# Substitutions in a minibinder against a bacterial PilZ domain-containing protein

Target, a PilZ domain-containing protein: MQEQFFSVTHATPVNVIPMPDDFSLPTLEALEAELPEPFRIASAITSIDLVTSRLIRNQNEPMHDLVEIINQQSRKIDMIMGYVLSVQDRPEHRFQTLRFSAGQLTYLHPRQGHGEPPLLHQIVRLKIFLREEASAIYCYAEVKRLEPGEHGTQVGLDYARIREDDRELLVRASLHVQSKQLKLRAQDRQR

Starting binder: SPYMDPLGAEPVFQRFFAAFERQDRVFRRYLRSESPGELDGEVRSAVYELDDAADAALERIASL

Here is the predicted structure of the unmutated complex.
């Protein structure tokens, strides 16, 4: 069955970790249980913003210092999460996407620095870092397309095991990217 | 088995993640509360604990 999702051409960091030949895809329940801590708590940033807004509105003098601490805390969290997530895997497993959708992702495997591209039908673990969404996605995918080219091999992946909330996040992220690209094209025409 | 990053297992980062999860729980209770002033002490404690854990984690990162 062919999935149809909106796709965007956009570079974002992605870690691609090839799995052994005898690797069995987890069930969705097992995937949830194996999530690294950073992927479990990334969604908590919303509660920080909401509490900050309430504290400002209430003019609560005893908690006035907390507003500034919480604002600085958000930057500290972003720095820590960005670093920890970026170094979780070896450098040879760190790439950039060429395009992605909620159904598939294509990344460039460079000619040098990363060894050989994965094989057709191989299972890979993906860590997709959506910086503008302040979110990260942990999932498994299958290599479906290999296209050698000028700058390396374009590796096409179809998601094989992904949480539904993460699929929804990819839909939202792709629409956000499209909106920004259309706005930039409109600005370029006005110049 | 899935790869586990040894850096994420260090106590300083585990402390940070635990403090982050605790603050999230306290914040969610605060947002639901009809008497949020009763939670001021818990909110303050969670914010200070996470701030301290975050500073320790950043110090560890800077030392690498």
């Amino acid at each position: 069955m062919q999935e149809q999702f909106f796709s965007v051409t956009h570079a974002t960091p992605v870690n691609v970790i090839p799995m052994p030949d005898d690797f069995s895809l987890p069930t969705l329940e097992a995937l949830e249980a194996e999530l690294p801590e950073p992927f479990r708590i990334a969604s908590a940033i919303t509660s920080i913003d909401l509490v900050t807004s309430r504290l400002i509105r209430n003019q609560n003098e005893p908690m006035h210092d907390l507003v500034e601490i919480i604002n600085q805390q958000s930057r500290k969290i972003d720095m820590i999460m960005g670093y920890v997530l970026s170094v979780q895997d070896r450098p040879e497993h760190r790439f950039q996407t060429l395009r992605f959708s909620a159904g598939q992702l294509t990344y460039l495997h460079p000619r040098q620095g990363h060894g050989e591209p994965p094989l057709l039908h191989q299972i890979v673990r993906l860590k997709i870092f959506l910086r503008e969404e302040a979110s990260a996605i942990y999932c498994y995918a299958e290599v479906k397309r290999l296209e050698p080219g000028e700058h390396g091999t374009q590796v096409g992946l179809d998601y094989a095991r992904i949480r539904e909330d993460d699929r929804e996040l990819l839909v939202r992220a792709s629409l956000h990217v499209q909106s920004k690209q259309l706005k930039l094209r409109a600005q370029d025409r006005q110049r | 088995s899935p790869y586990m990053d040894p850096l994420g297992a260090e106590p300083v980062f585990q402390r940070f993640f635990a403090a982050f999860e605790r603050q999230d729980r306290v914040f969610r209770r605060y947002l639901r509360s009809e008497s949020p002033g009763e939670l001021d002490g818990e909110v303050r404690s969670a914010v200070y604990e996470l701030d301290d854990a975050a500073d320790a984690a950043l110090e560890r990162i800077a030392s690498l």

All structures and effects on binding described here are computed, and none has been tested experimentally.

## Round 1: P2→I

Assuming the binder acquires P2→I, the complex is predicted to be about as stable as before. Position 2 lies in the binder's N-terminal loop, where neither proline nor isoleucine makes a lasting contact with the target. The new hydrophobic side chain apparently has nothing to bury itself against. The starting design remains the template, the best design so far and the one on which the next substitution is made.

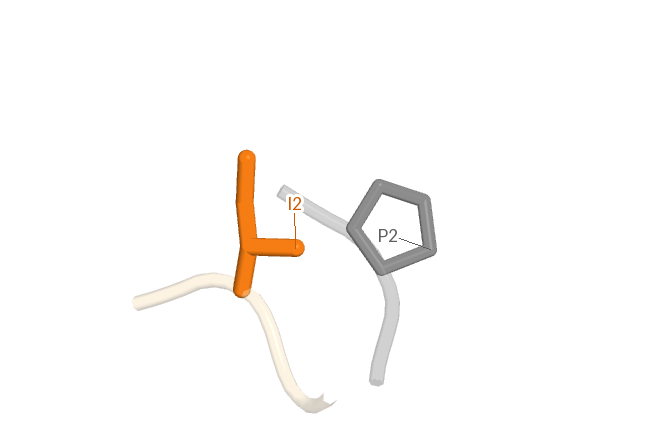
P2→I, with the old binder overlaid on the new pose, the old side chain gray and the new one orange; target residues, blue in these close-ups, are too distant to appear. These views use one predicted model apiece and draw its polar contacts as dashes; the text follows the consensus of the predictions, so the two can differ.

## Round 2: I61→V

Variant I61→V is predicted to preserve affinity. In the binder's second helix, I61 rests against the target's I80 and Y83. Valine, one carbon shorter, keeps only Y83. Elsewhere, binder L7 loses target Y83, binder F17 loses target E37, and the backbone hydrogen bond from binder V47 to target Q73 disappears. The trimming may be tolerated because other binder residues also cover target I80. The template keeps isoleucine.

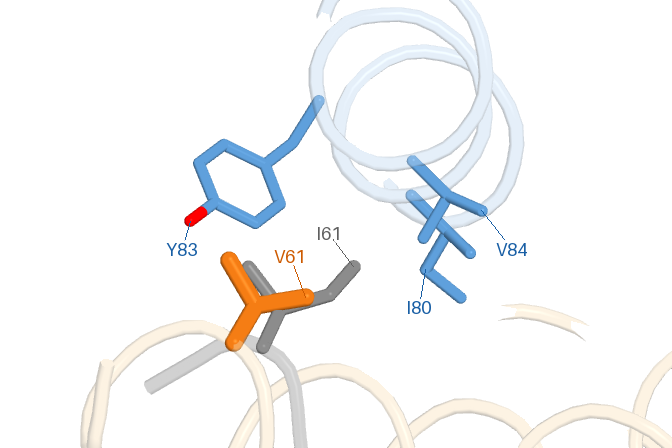
I61→V beside target I80, Y83 and V84.

## Round 3: R44→Y

Consider R44→Y, which leaves predicted binding essentially unchanged. From the second helix, the binder's arginine hydrogen-bonds to the backbone of target P62 and lies against L66. Tyrosine does both and also touches target M63. Each side chain offers a nonpolar stretch ending in a hydrogen-bond donor, which may explain why they are interchangeable despite the difference in charge. R44 stays.

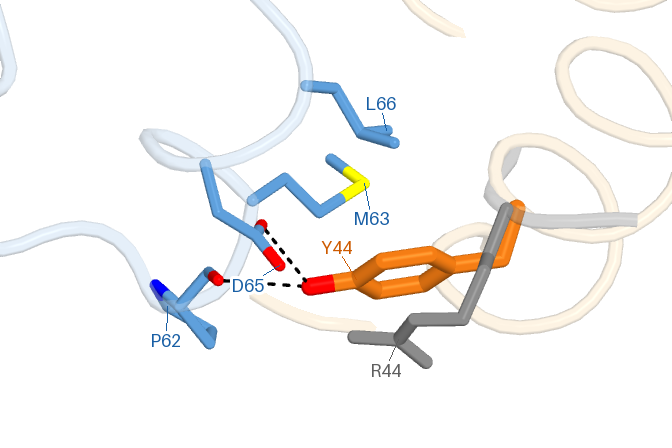
R44→Y with target P62, M63, D65 and L66.

## Round 4: A54→L

In the models, A54→L appears to be neutral for binding. This alanine in the binder's second helix touches only target K76, whereas leucine also reaches Q73, I77 and I80. There is evidently room for a larger side chain, but the added contacts do not explain why no benefit follows. The substitution is not carried forward.

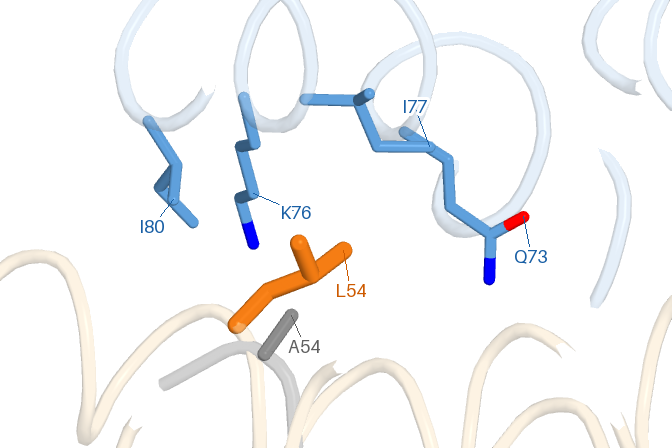
A54→L among target Q73, K76, I77 and I80.

## Round 5: V43→M

The predicted outcome of V43→M is no real change in binding. Binder V43, early in the second helix, meets M63 in a loop of the target. Methionine is longer and more flexible, yet finds only the same partner. Either hydrophobic side chain seems sufficient to cover M63, and the template retains valine.

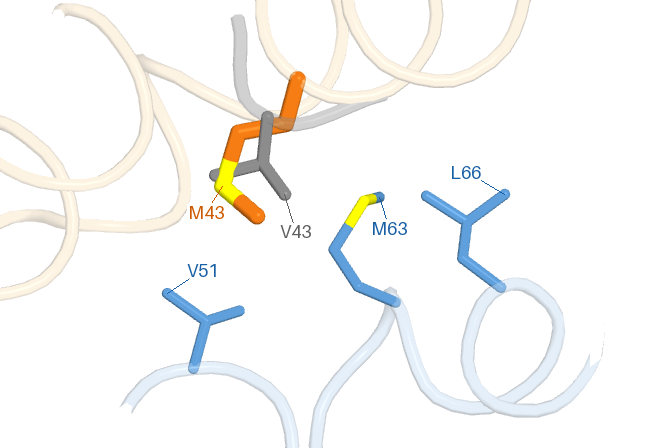
V43→M near target V51, M63 and L66.

## Round 6: L58→I

If L58→I is made, predicted binding is comparable to the template's. Both isomers sit in the binder's second helix against target K76, M79 and I80. The long hydrocarbon stem of lysine lets it contribute to a nonpolar patch like this one. Moving the branch point preserves these contacts, and a new hydrogen bond from binder Y48 to target D65 brings no clear advantage. L58 is kept.

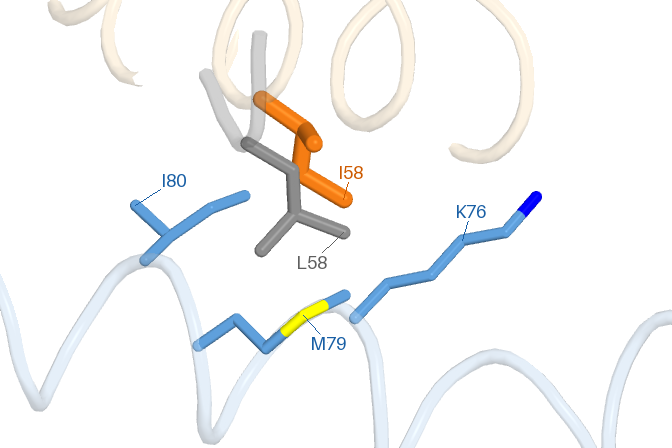
L58→I against target K76, M79 and I80.

## Round 7: E21→S

With E21→S in the binder, the modeled complex is about as stable as before. E21, in the first helix, places its negative charge near that of target E37. Serine removes the charge and only grazes E37, while binder D5 loses contact with target Q88. Removing a repulsion often helps, but this one may be weak, as it can be when water screens the charges. The template is unchanged.

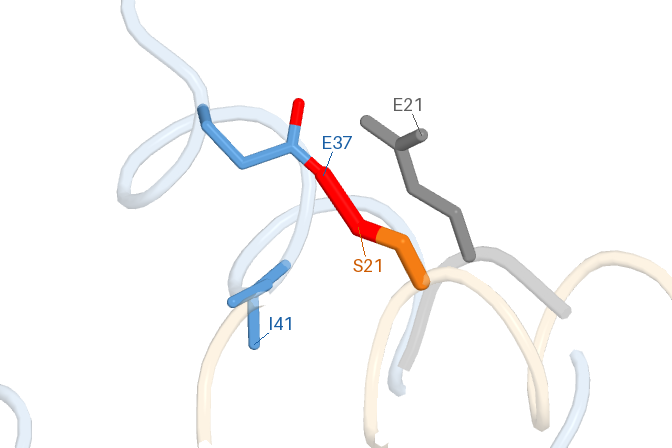
E21→S near target E37 and I41.

## Round 8: L31→F

Variant L31→F is classed by the predictions as affinity-preserving. Near the end of the binder's first helix, leucine touches target S47, L50 and V51, and its backbone hydrogen-bonds to target R54. Phenylalanine keeps L50 and the hydrogen bond but gives up S47 and V51. The backbone of binder S33 also gains a hydrogen bond to R54, so losses and gains may roughly cancel. Leucine stays.

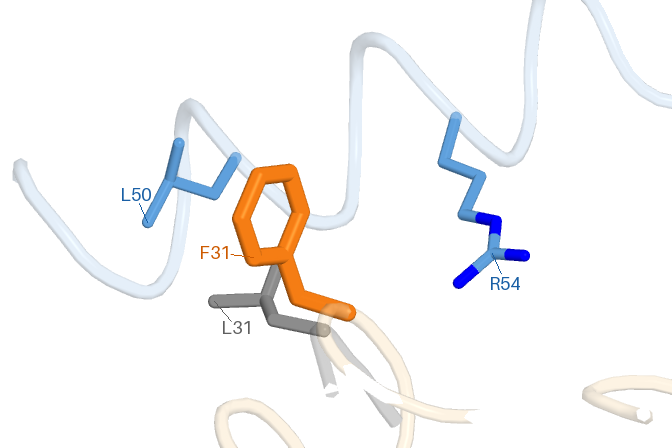
L31→F with target L50 and R54, the old binder overlaid on the new pose.

## Round 9: A54→E

Now take A54→E, which makes no real difference to predicted binding. Glutamate extends the alanine's contact with target K76 to include Q73 and I80, while the backbone of binder V47 loses its hydrogen bond to Q73. No salt bridge forms between the glutamate and K76, which already pairs with binder D51 and D55. Small, hydrophobic and acidic residues all fare alike here, suggesting a permissive position. The template keeps alanine.

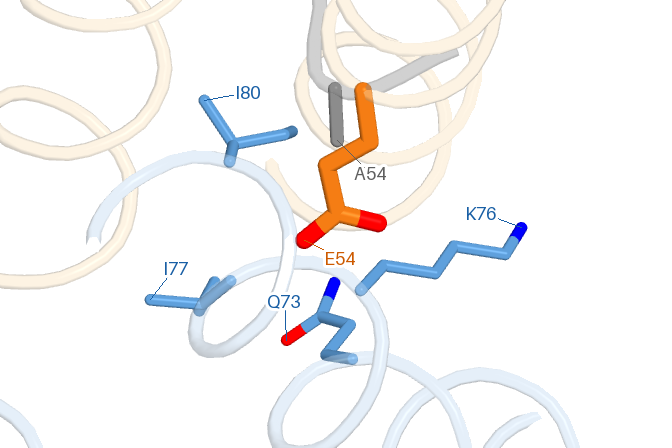
A54→E among target Q73, K76, I77 and I80.

## Round 10: D40→N

According to the calculations, D40→N appears neutral for binding. At the start of the binder's second helix, aspartate and asparagine both lean on target M63, a contact that needs no charge. Farther away, binder F17 gains target V84, and binder R28 hydrogen-bonds to the backbone of target S43, without a clear overall effect. D40 is retained.

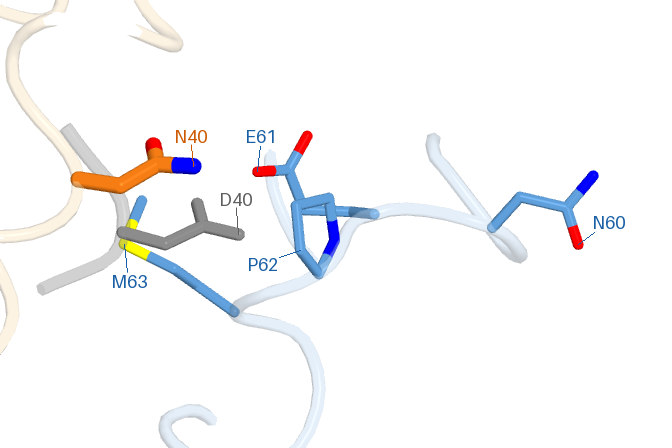
D40→N beside target N60, E61, P62 and M63.

## Round 11: Y3→D

The outcome of Y3→D is a predicted gain in binding. In the binder's N-terminal loop, tyrosine only brushes target Q88 and R125, and aspartate has no persistent partner at all. Elsewhere, binder F20 gains target I45, and the backbone of binder S33 hydrogen-bonds to target R54. Contacts are lost between binder D5 and target Q88, binder D24 and target A44, and binder F27 and target S47.

These shifts do not readily explain the gain. One possibility is that a small charged residue suits this loop better than a ring with little to bury itself against. The Y3→D variant becomes the template.

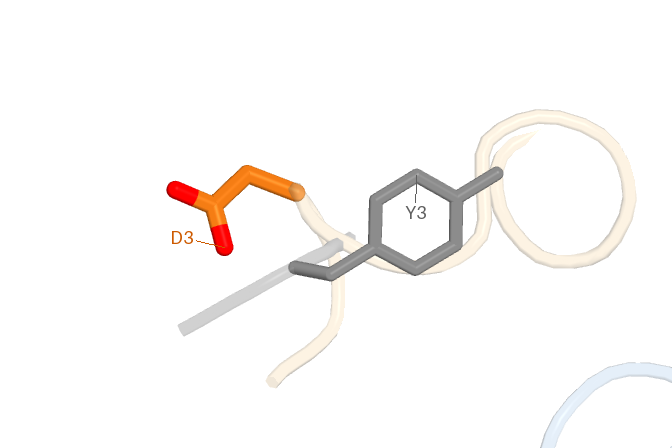
Y3→D, with the old binder overlaid on the new pose and no target residue near enough to draw.

## Round 12: F20→I

If F20→I is made, binding is predicted to be better than the new template's. From the binder's first helix, phenylalanine contacts target I41, A44, I45 and I77, while isoleucine keeps only I41. Its neighbors adjust: binder F17 reaches target M81, and binder D24 settles against target S43 and hydrogen-bonds to it. Binder E21 loses a salt bridge to target R40, binder Y30 loses target L55, and the bond from binder S33 to target R54 disappears.

A plausible reading is that the smaller, still hydrophobic side chain lets this part of the helix seat more comfortably. A residue that touches more of the target is not necessarily the better fit. F20→I joins Y3→D in the template.

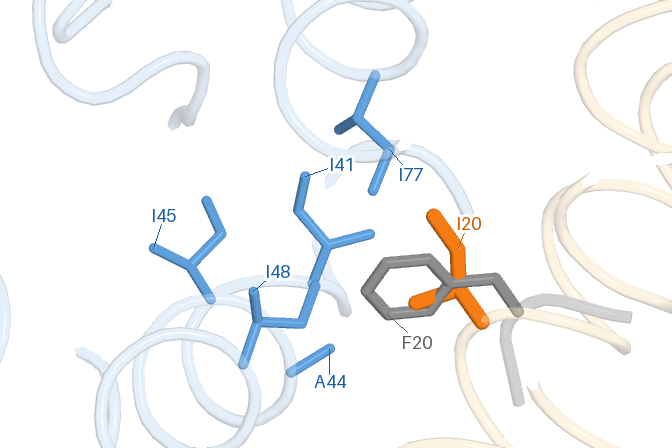
F20→I with target I41, A44, I45, I48 and I77.

## Round 13: D24→N

Assuming the binder acquires D24→N, the complex is predicted to be less stable. D24, one helical turn beyond I20, hydrogen-bonds to target S43 and S47 and lies against S43 and A44. Asparagine retains only the A44 contact. Binder F13 gains target I80, and binder R44 loses target M63.

A carboxylate is a good acceptor for serine hydroxyls. The amide takes up similar space without making those bonds, so the cost may come from holding an unpaired polar group against the target. The template keeps D24.

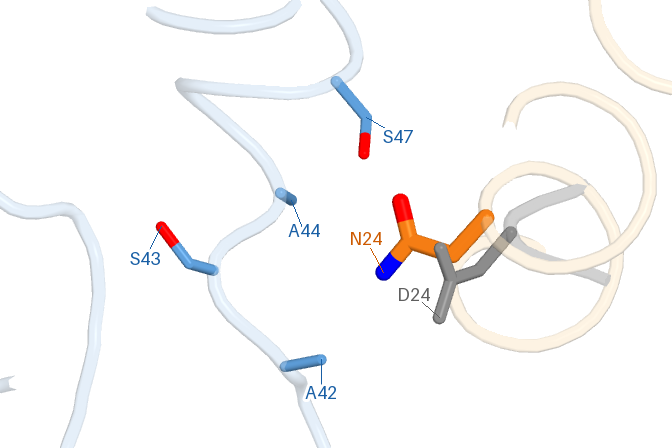
D24→N beside target A42, S43, A44 and S47.

## Round 14: D24→G

Variant D24→G comes out of the models as affinity-preserving. Glycine also gives up the hydrogen bonds to target S43 and S47, and makes only glancing contact with A44 and S47. Binder F17 loses target M81, and binder R44 again loses target M63.

The missing serine bonds therefore cannot by themselves explain the asparagine result. Aspartate may just repay the cost of shedding its water by forming hydrogen bonds, while glycine has no such cost and asparagine pays it without return. This remains an inference, and D24 stays.

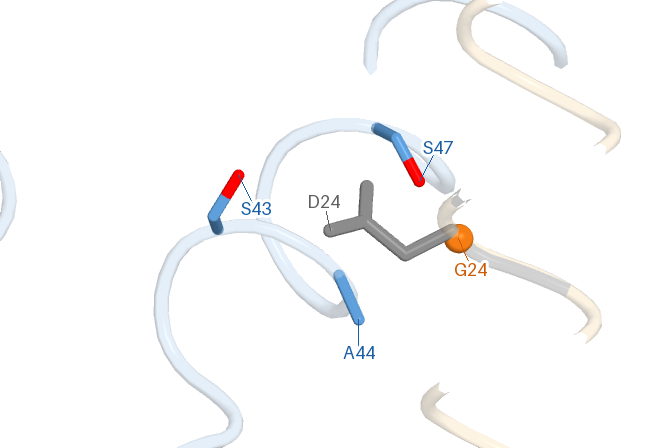
D24→G near target S43, A44 and S47.

## Round 15: D40→E

Let's look at D40→E, which is not expected to change binding appreciably. The longer acid meets target M63 just as the binder's aspartate does, while binder R44 loses its contact with that methionine. Together with D40→N, this suggests that neither charge nor exact length matters much here. The substitution is not adopted.

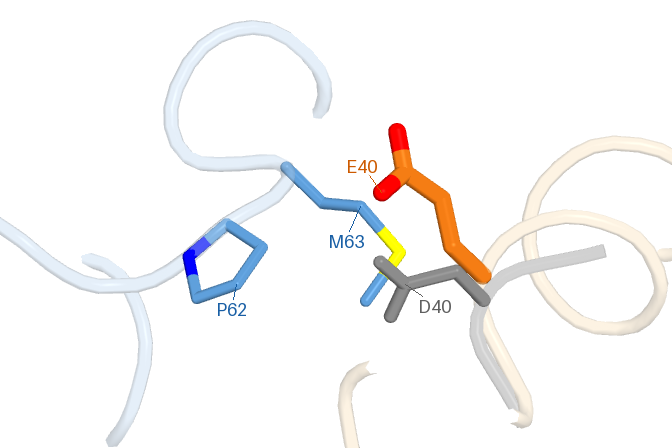
D40→E beside target P62 and M63.

## The best design and what the target wants

The best design carries Y3→D and F20→I: SPDMDPLGAEPVFQRFFAAIERQDRVFRRYLRSESPGELDGEVRSAVYELDDAADAALERIASL

Its predicted binding is far better than the starting design's, and its interface is modeled with confidence.

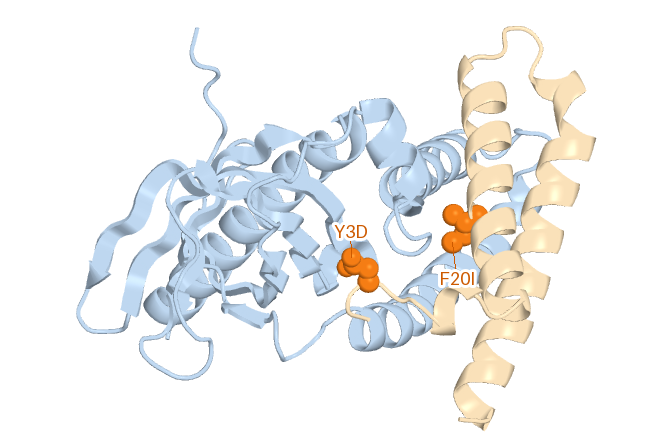
The final complex, with the target pale blue, the binder pale orange and the side chains that differ from the start as orange spheres.

The predictions favor a broad hydrophobic face spread over both binder helices. In the first, F13, F16, F17 and I20 cover target I41, I77, I80, M81 and V84, while F27, Y30 and L31 cover target I48, L50 and V51. In the second, V43, V47 and Y48 meet target M63, L66, I69 and I70, and L58 and I61 meet target M79, I80 and Y83. Many of these positions were never varied, so their roles rest on modeled contacts alone.

Polar groups complete the interface. Binder D51 and D55 pair with target K76, binder Q23 hydrogen-bonds to target Q73, and binder D24 engages target S43 and S47. Binder position 44 bonds to the backbone of target P62 with either arginine or tyrosine.

Enlarging binder residues 31, 43 or 54 brings no predicted benefit, and positions 2, 21, 40, 58 and 61 tolerate the changes tried. The clearest preferences in the models are for a compact hydrophobic residue at binder position 20, facing target I41, for aspartate in the loop at position 3, and for aspartate or glycine at position 24. They argue against phenylalanine at 20, tyrosine at 3 and asparagine at 24.